Scientist: The target is GTP pyrophosphokinase from Enterobacteriaceae.

Target sequence: MPACCQPIPGDEIVGFITQGRGISVHRADCDQLAELQSHAPERIVDAVWGESYSAGYSLVVRVEANDRSGLLRDITTILANEKVNVLGVASRSDTRQQLATIDMTIEIYNLQVLGRVLGKLNQVPDVIDARRLHGG

Starting minibinder: MTKKQYEKLIKILKELRKKLKKFVENPTPKTRIEIYKVLKKVGKHVLKNGLDKKDSKEMKDLMYYFYNAMAIDPGKIFAKRFIKILEKIIN

Here is the predicted structure of the unmutated complex.
């Protein structure tokens, strides 16, 4: 998955044939794609979401918060209301600083749902930050 | 939307536009973090006041870009598009 534009289902996309005969998928408006297209236009191919569209992708959301009773319940209620599939949960507490870190591995099928979840998680009382963790 | 809610929204969006322009000019982790801080202000104001549910093209466009920006860090192309949407709302 290219780091430059991070396409998701619903985006207009274009494929680029790499030297390894694989296809990297970019958003149609990607700056790096434009440079590739100017240098190697013959490697540009049409891309469609069809088969990849049915397979969600997993990612980790990290919630950092002041630790309190009911914190996890409030977080999981938001996920349940958005019908997000939770694949894993890892939590750590720092009782010296009264902080909690909750990493949730979730399955997402579109960016709008993820954005809505993150927006709502950041409104939870005592949540300092709720953000997707990047692989890089 | 009340007049005060609208005026506060416009003030926050002007701040967001400024941070997005700074990021486009100089895309660094610091300028990206500054965008995120203002996005949280946008989310707090919009979601707390139920403004995300308004049925206007301007608010639908704003929410589309807001949710995308919350889900993934903006690149320069996305940021430029977000600025254009903000200018339509602010101006």
């Amino acid at each position: 998955m290219p780091a430059c534009c991070q396409p998701i289902p619903g985006d207009e996309i274009v494929g680029f044939i790499t030297q390894g005969r694989g296809i990297s998928v970019h958003r149609a408006d990607c700056d790096q794609l434009a440079e590739l297209q100017s240098h190697a236009p013959e490697r540009i191919v049409d891309a469609v979401w069809g088969e990849s569209y049915s397979a969600g992708y997993s990612l980790v959301v990290r919630v950092e918060a002041n630790d309190r009773s009911g914190l996890l319940r409030d977080i999981t209620t938001i996920l349940a209301n958005e019908k997000v599939n939770v694949l894993g949960v890892a939590s750590r507490s720092d009782t010296r600083q009264q902080l909690a870190t909750i990493d949730m591995t979730i399955e997402i099928y579109n960016l709008q749902v993820l954005g809505r979840v993150l927006g709502k998680l950041n409104q939870v009382p005592d949540v300092i930050d709720a953000r997707r963790l990047h692989g890089g | 939307m009340t007049k005060k809610q609208y005026e506060k929204l416009i003030k926050i969006l002007k701040e967001l536009r400024k941070k997005l322009k700074k990021f486009v000019e100089n895309p660094t982790p610091k300028t990206r973090i500054e965008i995120y801080k203002v996005l949280k202000k946008v989310g707090k104001h919009v979601l707390k006041n139920g403004l995300d549910k308004k049925d206007s093209k301007e608010m639908k466009d704003l929410m589309y870009y807001f949710y995308n920006a919350m889900a993934i860090d903006p690149g320069k192309i996305f940021a430029k598009r977000f600025i254009k949407i903000l200018e339509k709302i602010i101006n």

Colleague: All structures and outcomes here are computed predictions about the interface, not measurements.

Scientist: How does predicted affinity change with the binder substitution M63Y?

Colleague: It falls. The binder's M63, in helix 3, only grazes target Q112, and the tyrosine variant cannot be placed reliably on the target. That marginal contact doesn't explain the loss.

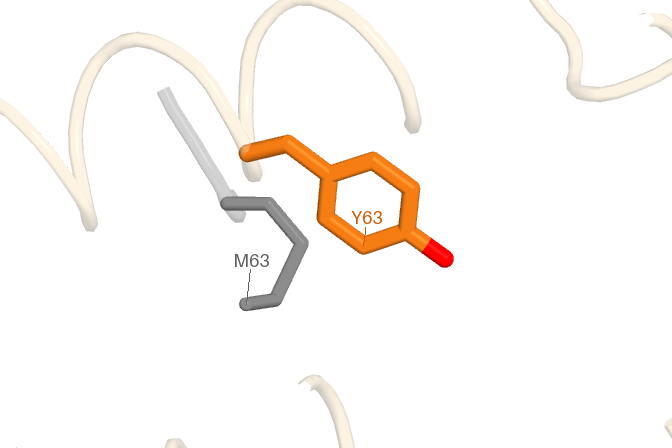
Close-up of M63Y, with the old side chain gray and the new one orange; target residues, blue in close-ups, are too distant to appear here. Dashes in these pictures mark polar contacts in a single prediction; the discussion ignores those that don't recur across predictions.

Scientist: Does Y67W/I77H help or hurt?

Colleague: It hurts predicted binding, so the start remains the current lead. In binder helix 3, Y67 lies against target Q112, G115 and R116, while I77 in helix 4 has no consistent partner. The variant's placement is uncertain. Tryptophan may be too bulky there, but neither substitution is isolated.

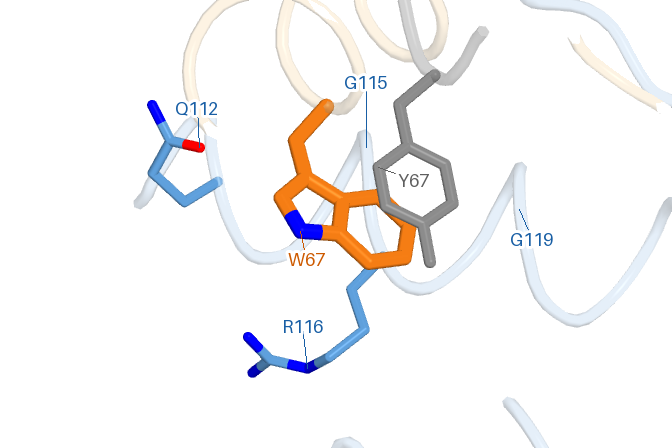
Y67W beside target Q112, G115, R116 and G119.

Scientist: Does I72S disrupt association with the target?

Colleague: No, predicted association improves, making this the current lead. The binder's loop residue I72 rests against target L111, whereas serine hydrogen-bonds to target D11 and R27. A small hydroxyl seems to suit these charged neighbors, although binder D73 now sits near the like-charged target D29.

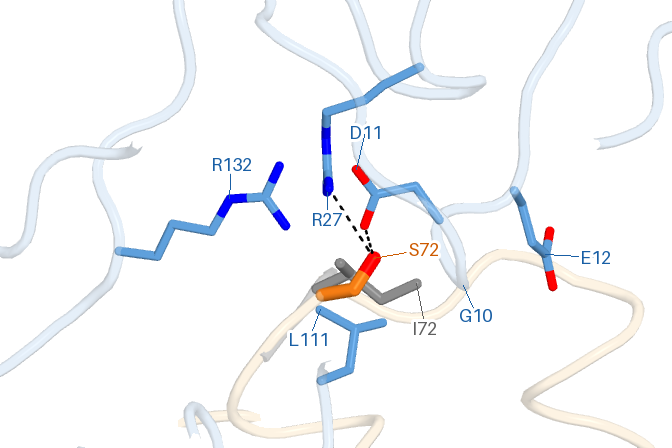
I72S near target D11, R27 and L111, with the old binder laid onto the new pose.

Scientist: Briefly, how does Y36L/G43S change binding?

Colleague: It severely erodes predicted binding. In binder helix 2, Y36 lies against target D129 and hydrogen-bonds to the target's A130 backbone, while G43 just brushes target Q123. No dependable pose emerges. Leucine cannot make that side-chain hydrogen bond, a plausible cost, though G43S may contribute.

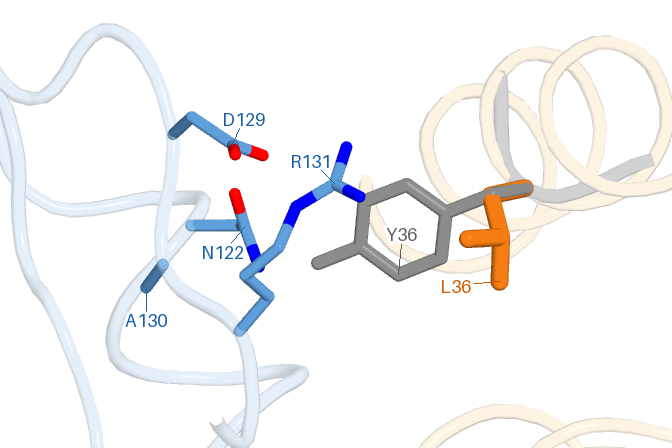
Y36L laid onto the earlier pose, near target N122, D129, A130 and R131.

Scientist: True or false: R32H/Y67W would outperform the current lead.

Colleague: False, it is predicted to underperform badly, with no reliable placement. Binder R32, in helix 2, forms a salt bridge with target D29, which a shorter, mostly neutral histidine would probably lose. Tryptophan again replaces the tyrosine lying along target Q112, G115 and R116, so either change could be responsible.

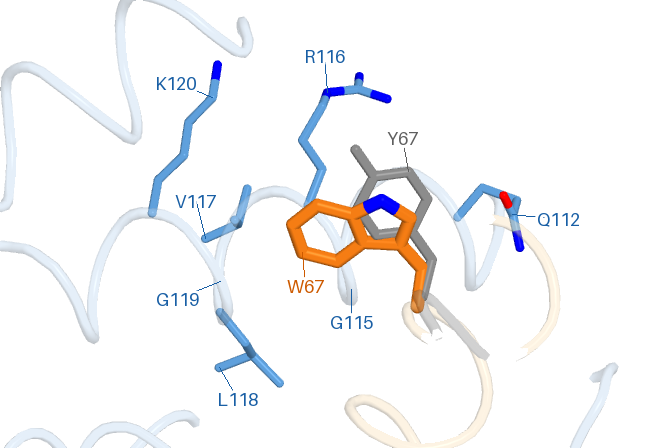
Y67W laid onto the earlier pose, near target Q112, G115, R116 and G119.

Scientist: True or false: relative to the current lead, R32M/I77V would favor binding.

Colleague: False, it would strongly disfavor predicted binding, and the pose is unresolved. Methionine lacks the charge that pairs binder R32 with target D29. Binder I77 only skims target E12, so losing arginine looks the likelier cause, though that isn't established.

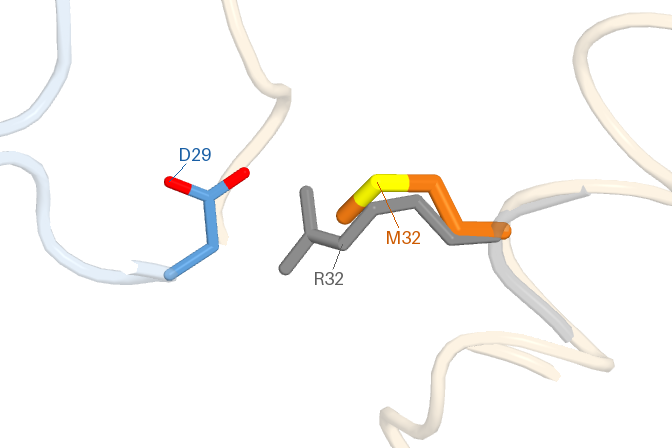
R32M laid onto the earlier pose, beside target D29.

Scientist: Describe the change in predicted affinity from K44L/S72D.

Colleague: It falls sharply, leaving no trustworthy pose. Binder K44, in helix 2, scarcely reaches target Q123, but binder S72 hydrogen-bonds to target D11 and R27. Aspartate there may be repelled by the target's D11, although K44L's share is unknown.

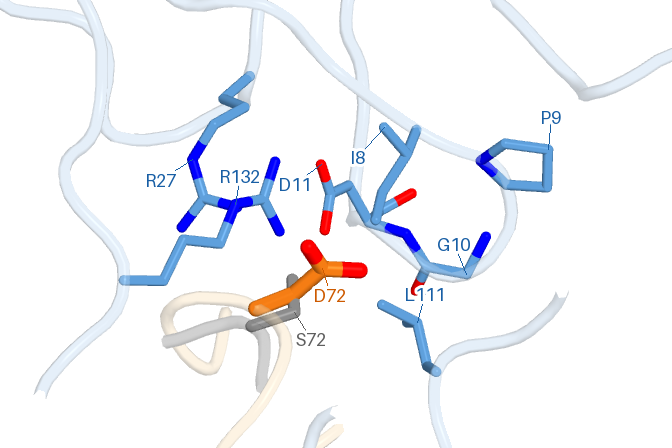
S72D laid onto the earlier pose, near target D11, R27, L111 and R132.

Scientist: Does I33L/L47F help or hurt?

Colleague: It helps predicted binding greatly, and both helix 2 substitutions join the current lead. Binder L47 contacts target G119, while phenylalanine also reaches target K120 and Q123. The broad ring plausibly covers more of the helix surface that glycine leaves open. Binder position 33 has no stable contact before or after, though an indirect effect is possible. The gain comes despite binder R32 losing its salt bridge to target D29.

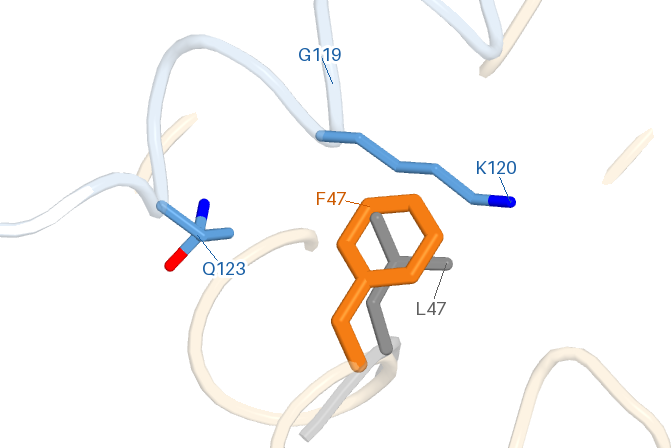
L47F beside target G119, K120 and Q123.

Scientist: Does Y36K/K40T disrupt association?

Colleague: Yes, predicted association is heavily disrupted, with no credible placement. Binder Y36 hydrogen-bonds to target D129 and the A130 backbone. One helical turn away, binder K40 forms a salt bridge with that same aspartate and hydrogen-bonds to the target's I128 backbone. A flexible lysine and a short, neutral threonine probably cannot rebuild this network.

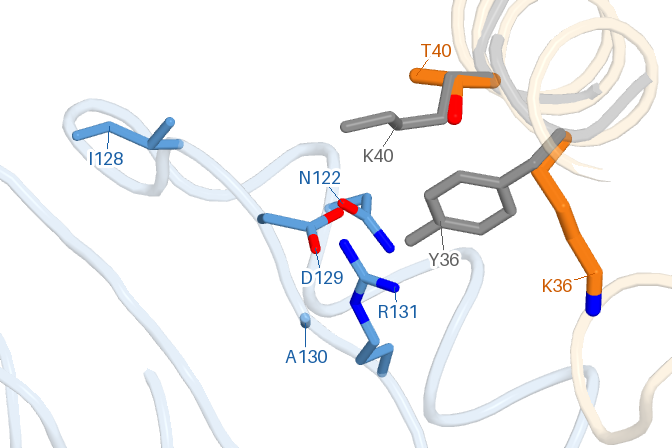
Y36K/K40T laid onto the earlier pose, near target I128, D129 and A130.

Scientist: How does M63L/D73N change binding?

Colleague: It boosts predicted binding, and both substitutions carry forward. Binder position 63 still only grazes target Q112. In the binder loop, asparagine replaces an acid close to target D29 and hydrogen-bonds to that residue instead. Relieving repulsion is the likely benefit, though it isn't isolated. Binder R32 also gains contact with target D29, and binder I77 a backbone hydrogen bond to target E12.

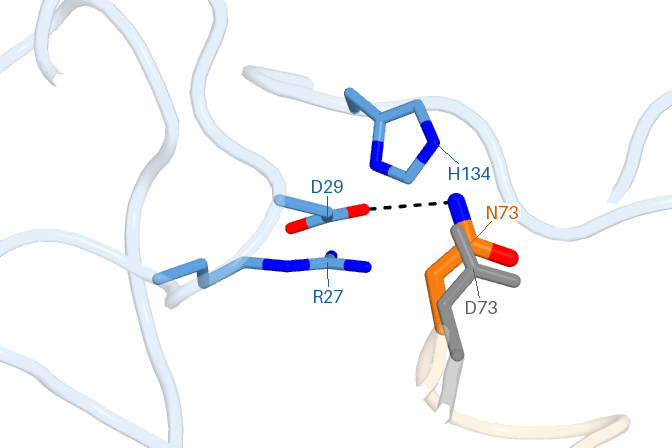
D73N beside target R27, D29 and H134.

Scientist: True or false: K44Q/G75K would outperform the current lead.

Colleague: False, it is expected to do far worse, and its pose is uncertain. Binder K44 hardly meets target Q123, while the binder's loop residue G75 makes a backbone hydrogen bond to target E12. Glycine may permit a loop shape that lysine disfavors, but K44Q cannot be excluded.

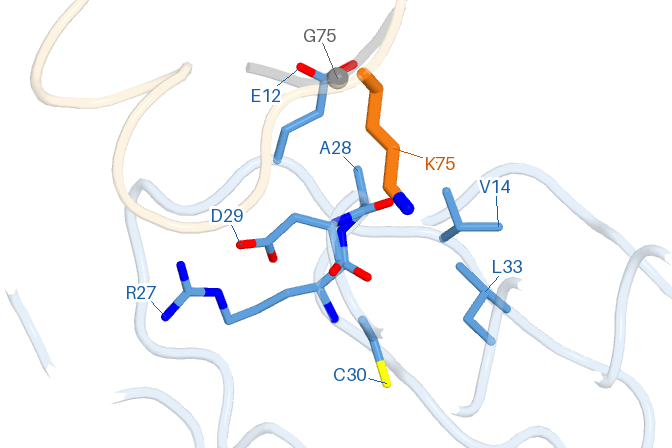
G75K laid onto the earlier pose, near target E12, R27, A28 and D29.

Scientist: True or false: relative to the current lead, A71E would favor binding.

Colleague: False, predicted binding suffers greatly. A71, in binder helix 3, nestles against target L111 and L114, with a backbone hydrogen bond to target R132. The variant has no convincing pose, probably because glutamate brings bulk and charge into a snug, nonpolar spot.

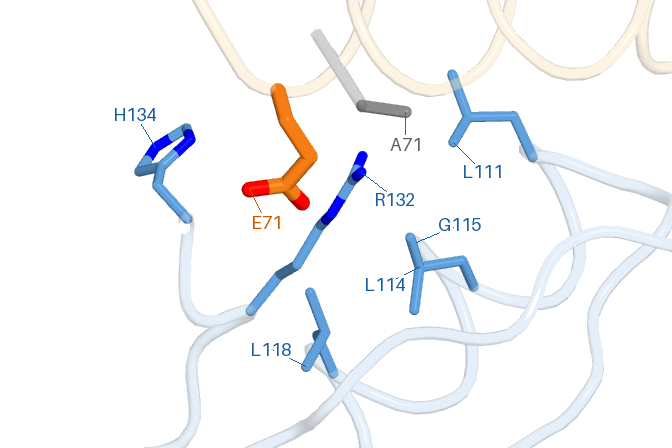
A71E among target L111, L114, L118 and R132.

Scientist: What happens to predicted affinity with Y36F?

Colleague: It falls steeply. Without its hydroxyl, the binder's ring loses its hydrogen bonds to target D129 and the A130 backbone, and only skims those residues and target N122. The pose shifts, and binder S72 separates from target D11. New contacts, including a hydrogen bond from binder N68 to target R27, don't compensate. This suggests the hydroxyl helps position the whole binder.

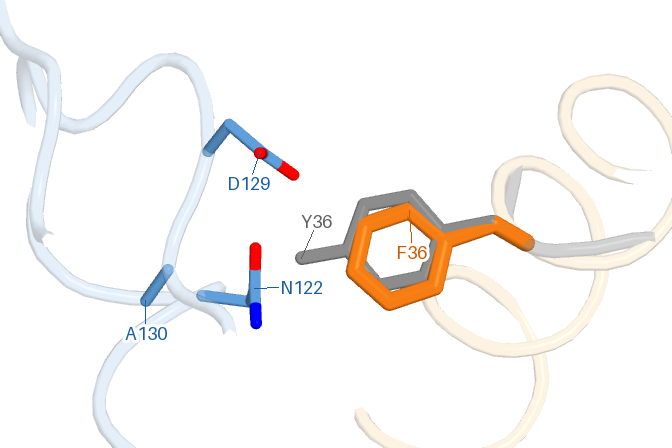
Y36F near target N122, D129 and A130, with the old binder laid onto the new pose.

Scientist: Does M70Q help or hurt?

Colleague: It hurts modelled binding. In binder helix 3, glutamine sits against target G115 and L118 as methionine does, but the pose moves. Binder Y36 loses target D129, while binder K40 and K44 gain backbone hydrogen bonds to target Q123. A polar amide presumably suits this nonpolar patch less well.

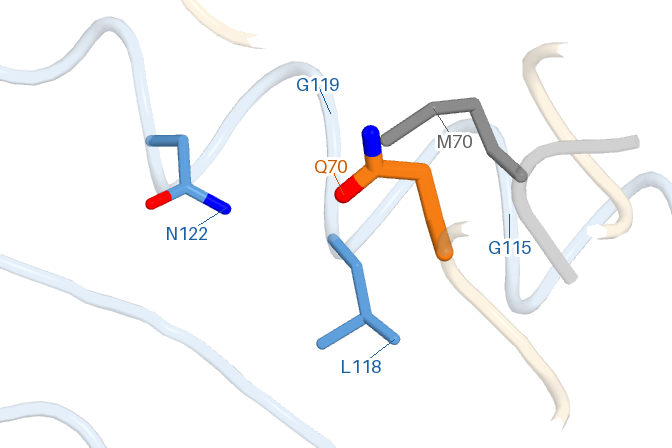
M70Q beside target G115, L118, G119 and N122.

Scientist: Does F47H/I77M disrupt association?

Colleague: Yes, predicted association is much weaker. Binder F47 spans target G119, K120 and Q123, whereas the smaller, more polar histidine keeps only Q123. Binder position 77 trades its backbone hydrogen bond to target E12 for a glancing touch, and binder M70 loses target G115. Both substitutions may contribute.

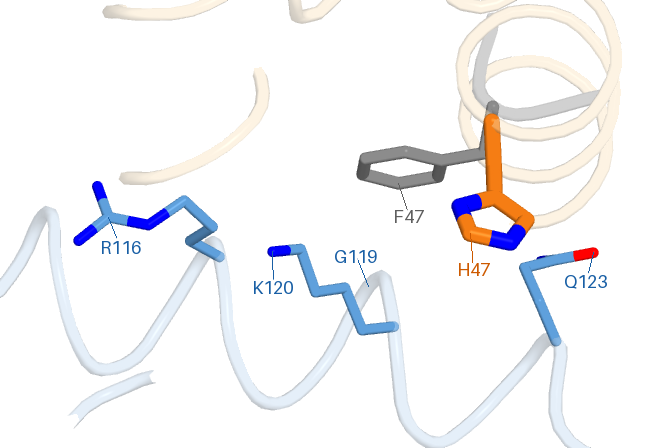
F47H beside target R116, G119, K120 and Q123.

Scientist: Explain briefly how M70Q/N73E changes binding.

Colleague: It erodes predicted binding severely. Binder Q70 keeps methionine's contacts and adds target G119 and a hydrogen bond to target N122. Binder position 73 leaves target D29 for a salt bridge with target R131 and a backbone hydrogen bond to target R27. Yet binder Y36 again loses target D129. Since M70Q alone costs less, N73E appears to add harm, perhaps by returning negative charge to the loop facing target D29.

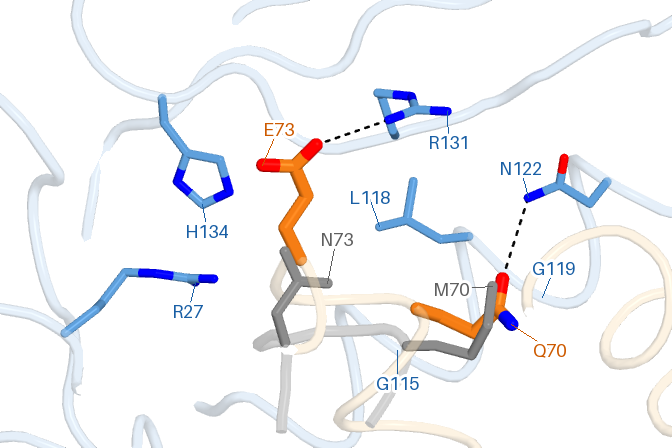
M70Q/N73E near target R27, G115, L118, N122 and R131.

Scientist: Which design is best overall?

Colleague: The one carrying I33L/L47F/M63L/I72S/D73N. It is predicted to bind far better than the start, with a confidently modelled interface.

Its sequence: MTKKQYEKLIKILKELRKKLKKFVENPTPKTRLEIYKVLKKVGKHVFKNGLDKKDSKEMKDLLYYFYNAMASNPGKIFAKRFIKILEKIIN

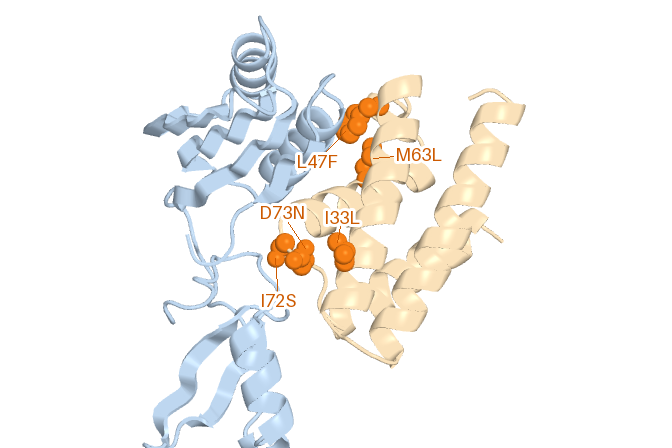
The whole final complex, with the target pale blue, the binder pale orange and side chains that differ from the start as orange spheres.

Scientist: What does this target want from a binder?

Colleague: The predictions favor close packing along the target helix from L111 to Q123, supplied by the binder's aromatic F47, Y64 and Y67, nonpolar M70 and small A71. At the target strand around D129, they favor the hydroxyl of binder Y36 with positive K40 alongside.

In the binder loop, they favor compact, neutral residues: S72 facing target D11, N73 facing target D29, and G75 offering its backbone to target E12. Binder R32 also seems worth keeping near target D29, even without its salt bridge.

They disfavor acids at binder positions 71 to 73, polar replacements at 47 and 70, tryptophan at 67 and loss of the hydroxyl at 36. Of these warnings, A71E, M70Q and Y36F rest on single substitutions, while the others are inferred from pairs.